The target is a bacterial C_GCAxxG_C_C family protein.

Target sequence: MMNRSEEAKELFLSGYNCAQSILLSFADDLKFSKELAQKMAAGFGGGMGKRQETCGAVTGAIMVLGMMKGEEVNNNDELKAAAYGGVKDLTREFVASYKTTRCRDLTGCDLNTPEGEAKFKEEKIMENVCAGCVQKAVQIVENLTA

Starting minibinder sequence: SPLKHSDAELKRLLVSASERALRRGRFASPARQRMGAYFLDRLLNGTLTIAPVRKRIEREGRALMARVYKRRYGMADADVREILR

Folding the sequences together gives this model.
């Protein structure tokens, strides 16, 4: 099983949030605690605590970029520069596919209202939109760190 | 400066270097070996194309990429030197 984007999608659909699923798909290779990653990423779901800002797939990918780039550089100044450049590239490519990074825009519904929650479930937005965002974010990170 | 290799040449060099690295088995850990194997698999099955690889080398620089190829992917010095020529 050598397809990380599919693994992250399966983790997401099993109940982890977007950010958790991405971190967990990298945990064995980057040798970090899955338990720690779940806790650290917990608040990034729902576009940061259901505020529906930046999608958890993007923030999860940003955290992976930091870990990958941290292995490649010699000091924190280099790490910040590499990470910021990676975020610019990640954002550009994600927006090229989805036009936005905002959960609210990606899902097309307000998850803080009964009507939005009903739409999210009825239209299977988790499966039809969010899962794809998770896969795309992994694919982009893998290309940026290859 | 731009890499000298065509996309086909760069891919061949990366595949060859990765295959040699996996045969030699001089990885810092089993996790690094899995990452090296995954890198090769993506080159061979096409999920990693050469355009992003070339772009990364040109943007991030040869010194940094030499470290990545040696430390993460286990490539020999001579192979890395040729890839980054």
């Amino acid at each position: 099983m050598m397809n990380r984007s599919e693994e992250a999608k399966e983790l997401f659909l099993s109940g982890y949030n977007c950010a958790q699923s991405i971190l967990l798909s990298f945990a064995d290779d980057l040798k970090f605690s899955k338990e720690l990653a779940q806790k650290m990423a917990a608040g990034f779901g729902g576009g940061m605590g259901k505020r529906q800002e930046t999608c958890g797939a993007v923030t999860g990918a940003i955290m992976v970029l930091g870990m990958m780039k941290g292995e490649e550089v010699n000091n924190n100044d280099e790490l910040k520069a590499a990470a910021y450049g990676g975020v610019k590239d990640l954002t550009r490519e994600f927006v090229a596919s989805y036009k936005t990074t905002r959960c609210r825009d990606l899902t097309g519904c307000d998850l803080n209202t009964p009507e939005g929650e009903a739409k999210f479930k009825e239209e299977k937005i988790m499966e039809n939109v969010c899962a794809g965002c998770v896969q795309k974010a992994v694919q982009i990170v893998e290309n940026l760190t290859a | 400066s731009p890499l000298k290799h065509s996309d086909a040449e760069l891919k061949r060099l990366l595949v060859s270097a990765s295959e040699r690295a996996l045969r030699r088995g001089r990885f810092a850990s089993p996790a690094r070996q899995r990452m090296g194997a995954y890198f090769l698999d993506r080159l061979l099955n096409g999920t990693l194309t050469i355009a992003p690889v070339r772009k990364r080398i040109e943007r991030e620089g040869r010194a940094l990429m030499a470290r990545v190829y040696k430390r993460r992917y286990g490539m020999a010095d001579a192979d890395v030197r040729e890839i980054l020529r």

Every structure here, and every gain, loss or lack of change, is computed rather than measured.

Q: In the starting binder, R42 (helix 2) rests against target E142, loop residue L48 touches target A146, and R67 (helix 4) hydrogen-bonds to the target backbone at E72. What does R42→H/L48→V/R67→E do?

A: It scores far below the baseline, meaning the best design so far, and cannot be placed reliably on the target. All three side chains shorten, and E67 may be repelled by target E72.

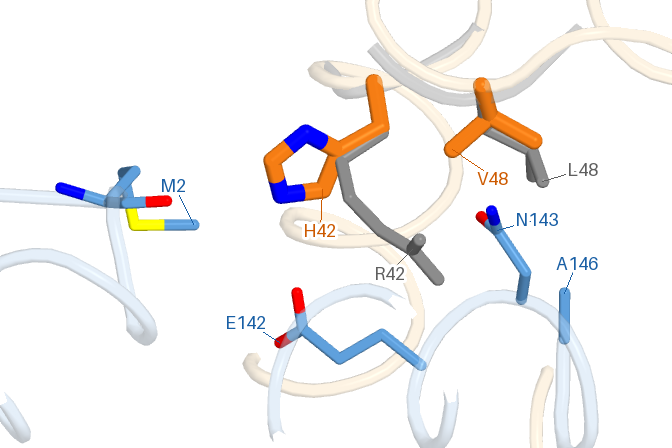
R42→H/L48→V overlaid on the baseline pose near target E142 and A146, with old side chains gray, new ones orange and target residues blue. These views use one predicted model apiece and draw its polar contacts as dashes; the description keeps to bonds found in a majority of the models.

Q: On binder helix 2, R34 forms a salt bridge with target D29, and Y38 packs against and hydrogen-bonds to target R4 and E142. How does R34→Y/Y38→I/L48→E fare?

A: The variant is predicted to be strongly deleterious, and its position is uncertain. Tyrosine cannot form a salt bridge, and isoleucine has no hydroxyl; either loss could matter.

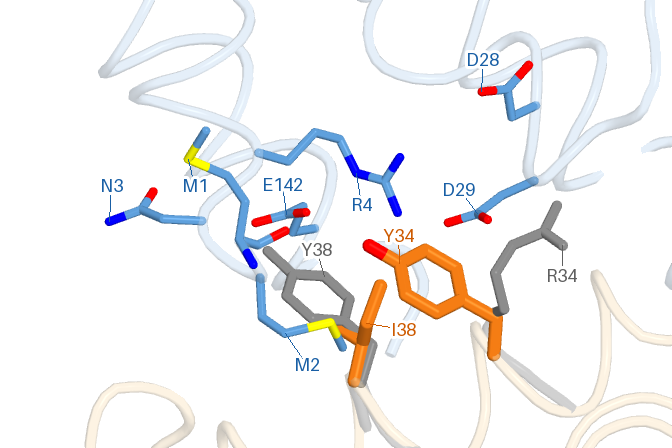
R34→Y/Y38→I overlaid on the baseline pose, with target R4, D28, D29 and E142.

Q: Binder R32, also on helix 2, pairs with target E71. What follows from R32→N/R42→G/L48→P?

A: A large predicted drop, with no dependable binding geometry. Besides the removal of positive charge, glycine may loosen the helix and proline may constrain the loop.

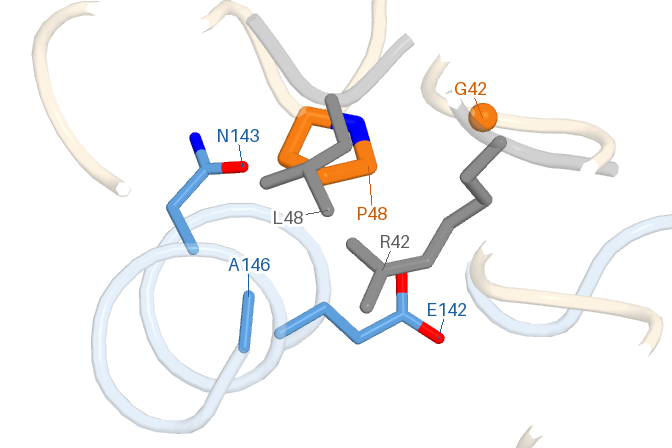
R42→G/L48→P beside target E142, N143 and A146.

Q: Binder R56 (helix 3) and R72 (helix 4) both pair with target E72 and hydrogen-bond to the backbone at the target's C-terminal end, where binder Y73 touches A146. What about R56→V/R72→N/Y73→V?

A: It falls far below the baseline, and no clear complex emerges. Short, neutral side chains probably cannot replace arginines that reach an acid and backbone oxygens at once.

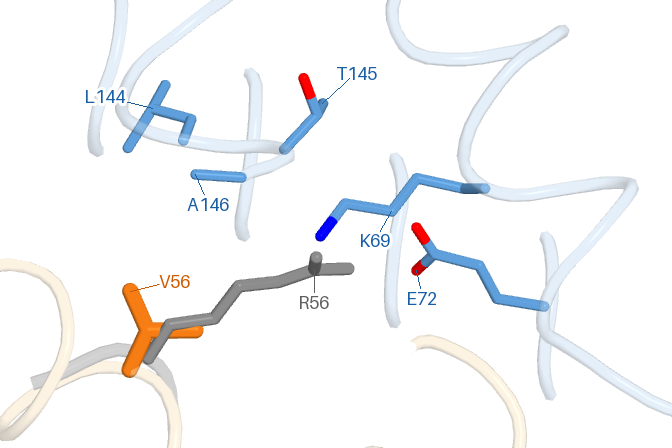
R56→V overlaid on the baseline pose, with target E72, L144, T145 and A146.

Q: Binder E60, on helix 3, pairs with target K69 but also lies near the like-charged target E72. How does L48→I/E60→Q compare?

A: These conservative mutations are predicted to be highly deleterious, leaving the docking unresolved. The lost salt bridge may outweigh any relief from repulsion, though branching closer to the backbone at 48 could also be responsible.

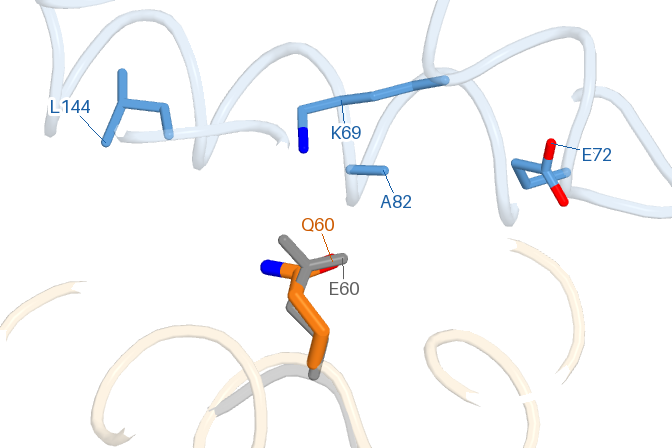
E60→Q beside target K69 and E72.

Q: Binder A31, on helix 2, sits against target D29 and K31. What happens with A31→P/E60→I/R67→D?

A: The variant scores well below the baseline, without a trustworthy placement. Proline could disturb the helix, while the other mutations remove the partner of target K69 and bring an acid toward target E72.

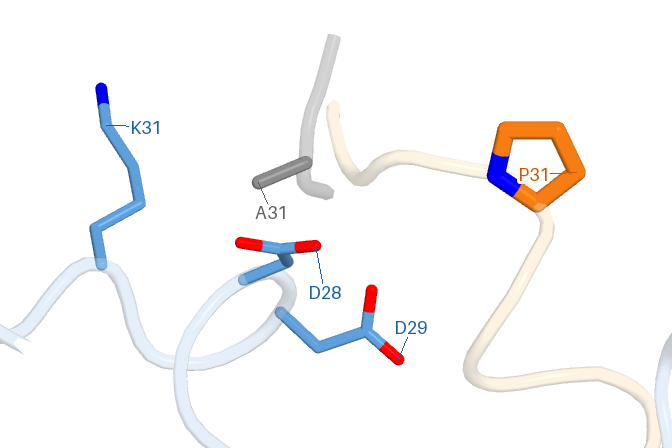
A31→P overlaid on the baseline pose, with target D28, D29 and K31.

Q: Binder R32 and R34 pair with target E71 and D29, and binder Y38 lies against target R4. What is the effect of R32→E/R34→Q/Y38→V?

A: It is predicted to be very deleterious, and the binder finds no definite seat. Reversing one positive charge and removing another plausibly suits this acidic surface poorly.

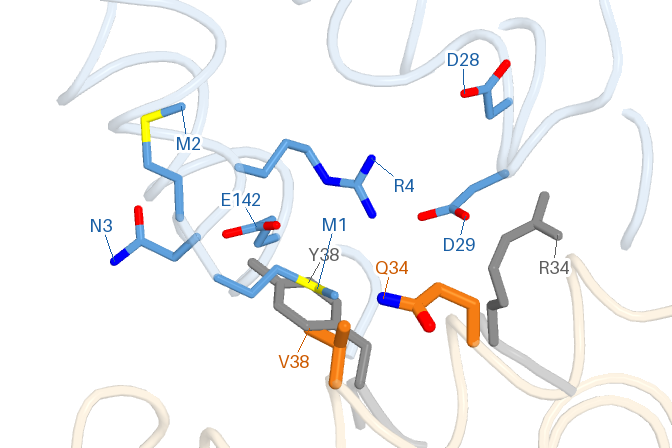
R34→Q/Y38→V near target R4, D28, D29 and E142.

Q: Binder A31, Y38 and E60 contact target K31, R4 and K69, respectively. Where does A31→K/Y38→M/E60→L land?

A: Far below the baseline, with its orientation in doubt. The new lysine could meet repulsion from target K31, and neither methionine nor leucine can reproduce the earlier polar side-chain bonds.

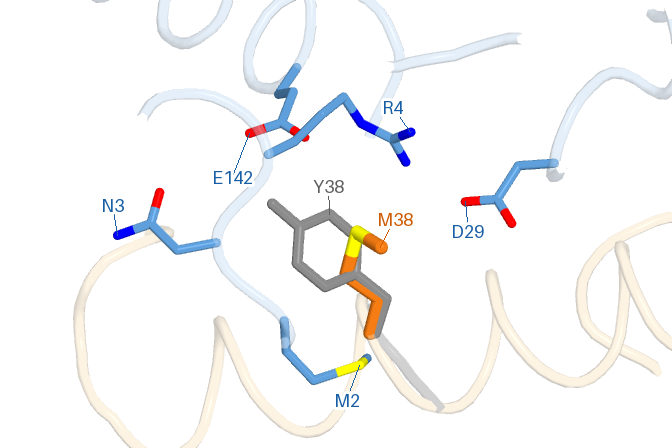
Y38→M overlaid on the baseline pose, with target M2, R4 and E142.

Q: Binder loop residue S29 grazes target K31, while binder Y38 and R42 both meet target E142. What does S29→E/Y38→F/R42→E bring?

A: The predicted effect is strongly deleterious, and no arrangement is convincing. Phenylalanine keeps the ring but loses the hydroxyl, and an acid at 42 would face target E142.

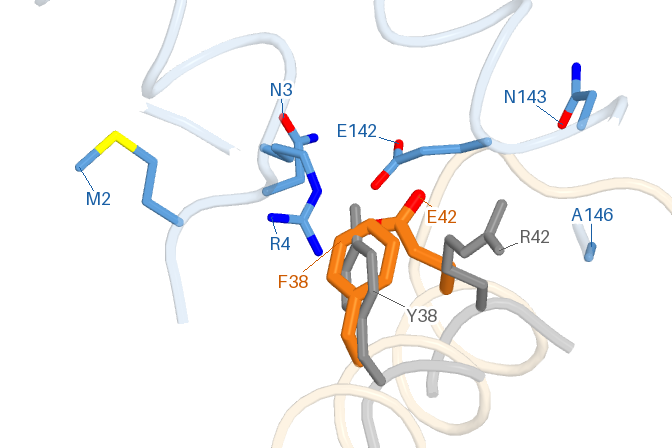
Y38→F/R42→E near target R4, E142 and N143.

Q: Binder P52 (helix 3) rests on target N143, M65 (helix 4) brushes target A146, and R72 pairs with target E71 and E72. How does P52→F/M65→Q/R72→F do?

A: It scores far below the baseline and yields no credible complex. Losing the arginine's salt bridges and backbone bonds is a likely cause, although bulk at 52 may contribute.

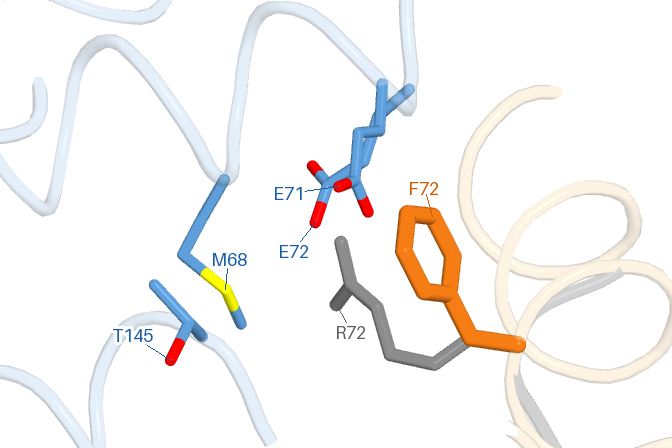
R72→F overlaid on the baseline pose, with target M68, E71, E72 and T145.

Q: Binder P52 touches target N143, R59 (helix 3) pairs with target D89, and L64 (helix 4) lies against target E72. What comes of P52→V/R59→K/L64→V?

A: The variant is predicted to be beneficial and becomes the baseline. V52 still touches target N143 and K59 keeps the salt bridge, while V64 only skims target E72 and binder F39 leaves target A146. These contacts do not explain the gain. Replacing proline might steady helix 3, but no mutation is tested alone.

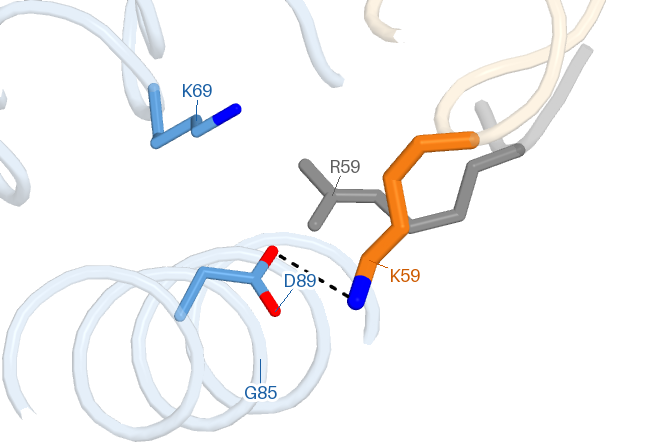
R59→K beside target K69, G85 and D89.

Q: On helix 4, binder R71 has only glancing contact with target E71 and N74, whereas binder R72 bonds to the target backbone at M68 and T145 and pairs with target E71 and E72. What does R71→Y/R72→N do?

A: It scores far below the new baseline. Neither replacement holds a lasting contact, and binder M35 slips off target L30 and M68. The richer interactions of R72 make it the likelier source of the loss.

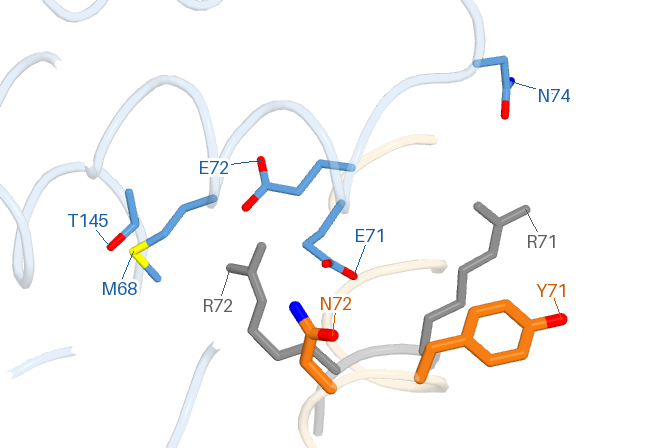
R71→Y/R72→N near target M68, E71, E72 and T145.

Q: Binder M35, on helix 2, nestles against target D29, L30 and M68; binder K59 pairs with target D89, and Y73 touches target A146. How does M35→R/K59→R/Y73→F fare?

A: The combination is predicted to be strongly deleterious. R35 gains salt bridges to target D29 and E71 but gives up the hydrophobic contacts, and binder R34 loses its bonds to target D28 and D29. R59 keeps its salt bridge but nears the positive target R92, while F73 still touches A146. The new ion pairs may be a poor trade for the methionine's fit.

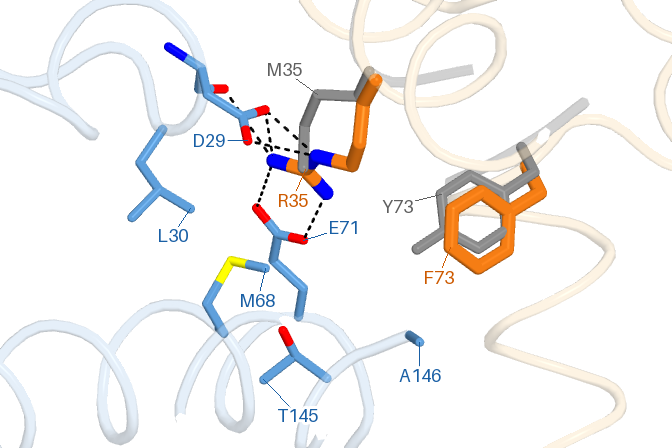
M35→R/Y73→F with target D29, L30, M68, E71 and A146.

Q: Binder M35 packs against target L30 and M68, and V64 is only just within reach of target E72. What about M35→Y/V64→R?

A: This variant scores below the baseline. Y35 touches target R4, D29 and M68 but not L30, and R64 leans on target E72 without a salt bridge. Binder R34 again loses its bonds, suggesting that a larger side chain at 35 unsettles its neighbor.

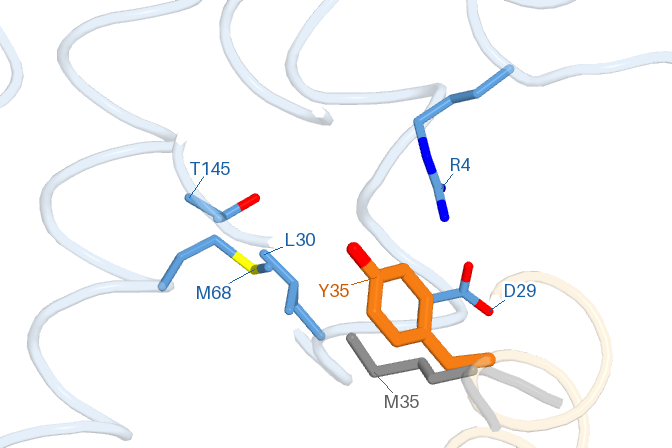
M35→Y among target R4, D29, L30 and M68.

Q: Binder Y38 hydrogen-bonds to target E142 and the backbone of target R4, while E58, on helix 3, has no consistent target contact. What is the effect of Y38→R/E58→A?

A: It is predicted to be beneficial, and both mutations join the baseline. R38 forms salt bridges with target E7 and D29, bonds to the target backbone at M2, and packs against target M1 and R4. This plausibly outweighs leaving E142 and approaching R4's like charge. A58 makes no steady contact either, but it could help by favoring the helix or removing negative charge.

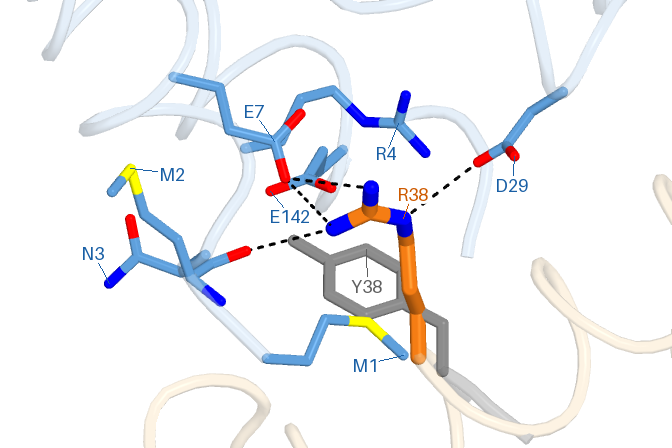
Y38→R with target M1, M2, R4, E7, D29 and E142.

Q: Binder R32 pairs with target E71, R34 engages target D28 and D29, and V64 grazes target E72. How does R32→F/R34→N/V64→F compare?

A: It ends up far below the updated baseline. F32 has no persistent contact and N34 hardly reaches target D29. F64 packs against target E72, but binder R67 loses its backbone bond there. Added packing apparently cannot make up for the missing polar interactions.

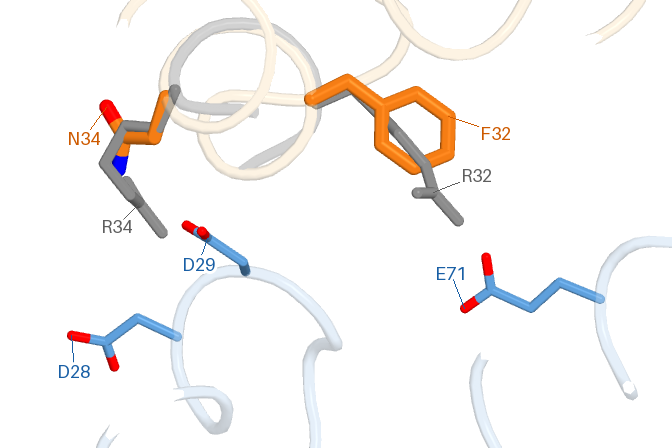
R32→F/R34→N near target D28, D29 and E71.

Q: Binder R42 now hydrogen-bonds to target N143 as well as touching E142, and binder R72 links target M68, E71, E72 and T145. What happens with R42→P/R72→K?

A: The pair is predicted to be highly deleterious. P42 loses contact, and K72 retains only the backbone bond to target T145. Binder M35 and R38 lose contacts too. Lysine seems unable to match the broad bonding of arginine's guanidinium group here, though proline may also distort helix 2.

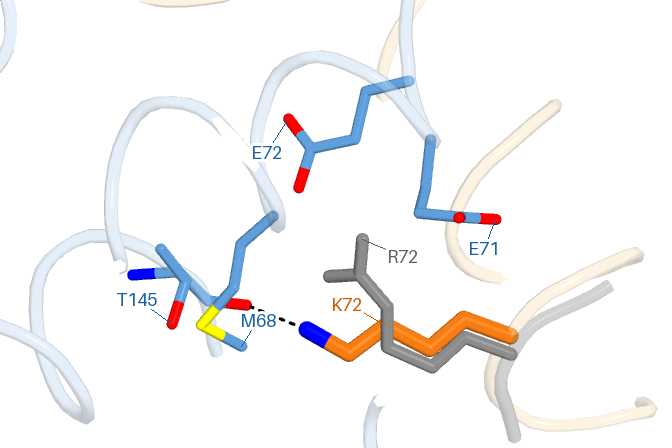
R72→K with target M68, E71, E72 and T145.

Q: Binder R34 and R38 share target D29, R38 also reaches target E7, and K59 pairs with target D89. What follows from R34→K/R38→L/K59→L?

A: The variant scores far below the baseline, and where it sits is unclear. The leucines cannot form salt bridges, and lysine may be an incomplete substitute at 34.

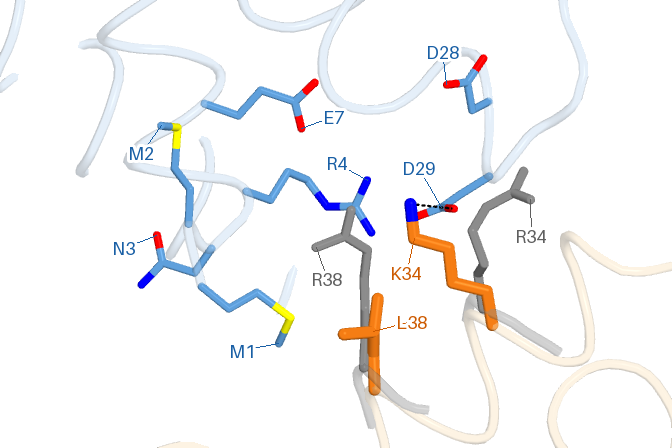
R34→K/R38→L near target M2, E7, D28 and D29.

Q: Binder A31 touches target D29 and K31, R56 bonds to target E72 and the backbone from L144 to A146, and E60 pairs with target K69. How does A31→I/R56→L/E60→M do?

A: It is predicted to be strongly deleterious, with no well-defined binding mode. Hydrophobic side chains at 56 and 60 probably leave charged groups and backbone oxygens on the target without partners.

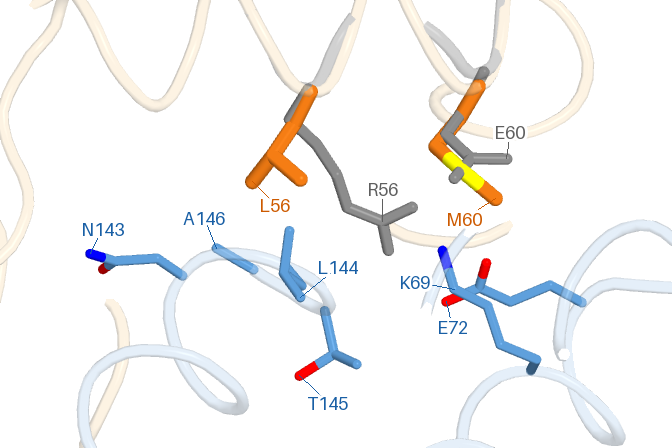
R56→L/E60→M overlaid on the baseline pose, with target K69, E72, L144, T145 and A146.

The best design carries Y38→R/P52→V/E58→A/R59→K/L64→V. It scores far above the start, and its interface is predicted with confidence.

Final sequence: SPLKHSDAELKRLLVSASERALRRGRFASPARQRMGARFLDRLLNGTLTIAVVRKRIAKEGRAVMARVYKRRYGMADADVREILR

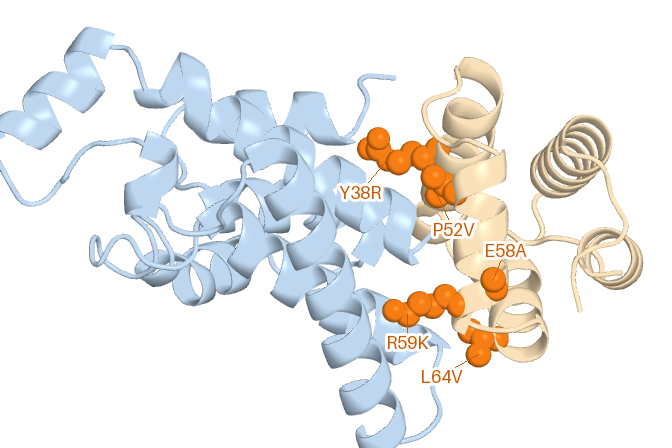
The final complex, with the target pale blue, the binder pale orange and side chains that differ from the start as orange spheres.

The predictions favor a binder that meets this target's acids and backbone oxygens with long, positive side chains. On helix 2, that means arginines at 32 for target E71, at 34 for target D28 and D29, at 38 for target E7 and D29, and at 42 for target E142 and N143. Binder R56 and R72 hold target E72 and the backbone at the target's C-terminal end, supported by binder R67 and by K59 opposite target D89.

Among these charges, the favored design keeps methionine at 35 against target L30 and M68, glutamate at 60 for target K69, a small alanine at 31, valine at 52 against target N143, and L48 and Y73 against target A146.

The predictions argue against replacing the contacting arginines on helices 2 and 4, or R56, with short, hydrophobic or acidic residues. They also disfavor neutralizing E60, enlarging M35 and introducing proline into helix 2. Because every variant combines mutations, these preferences for individual positions remain inferences.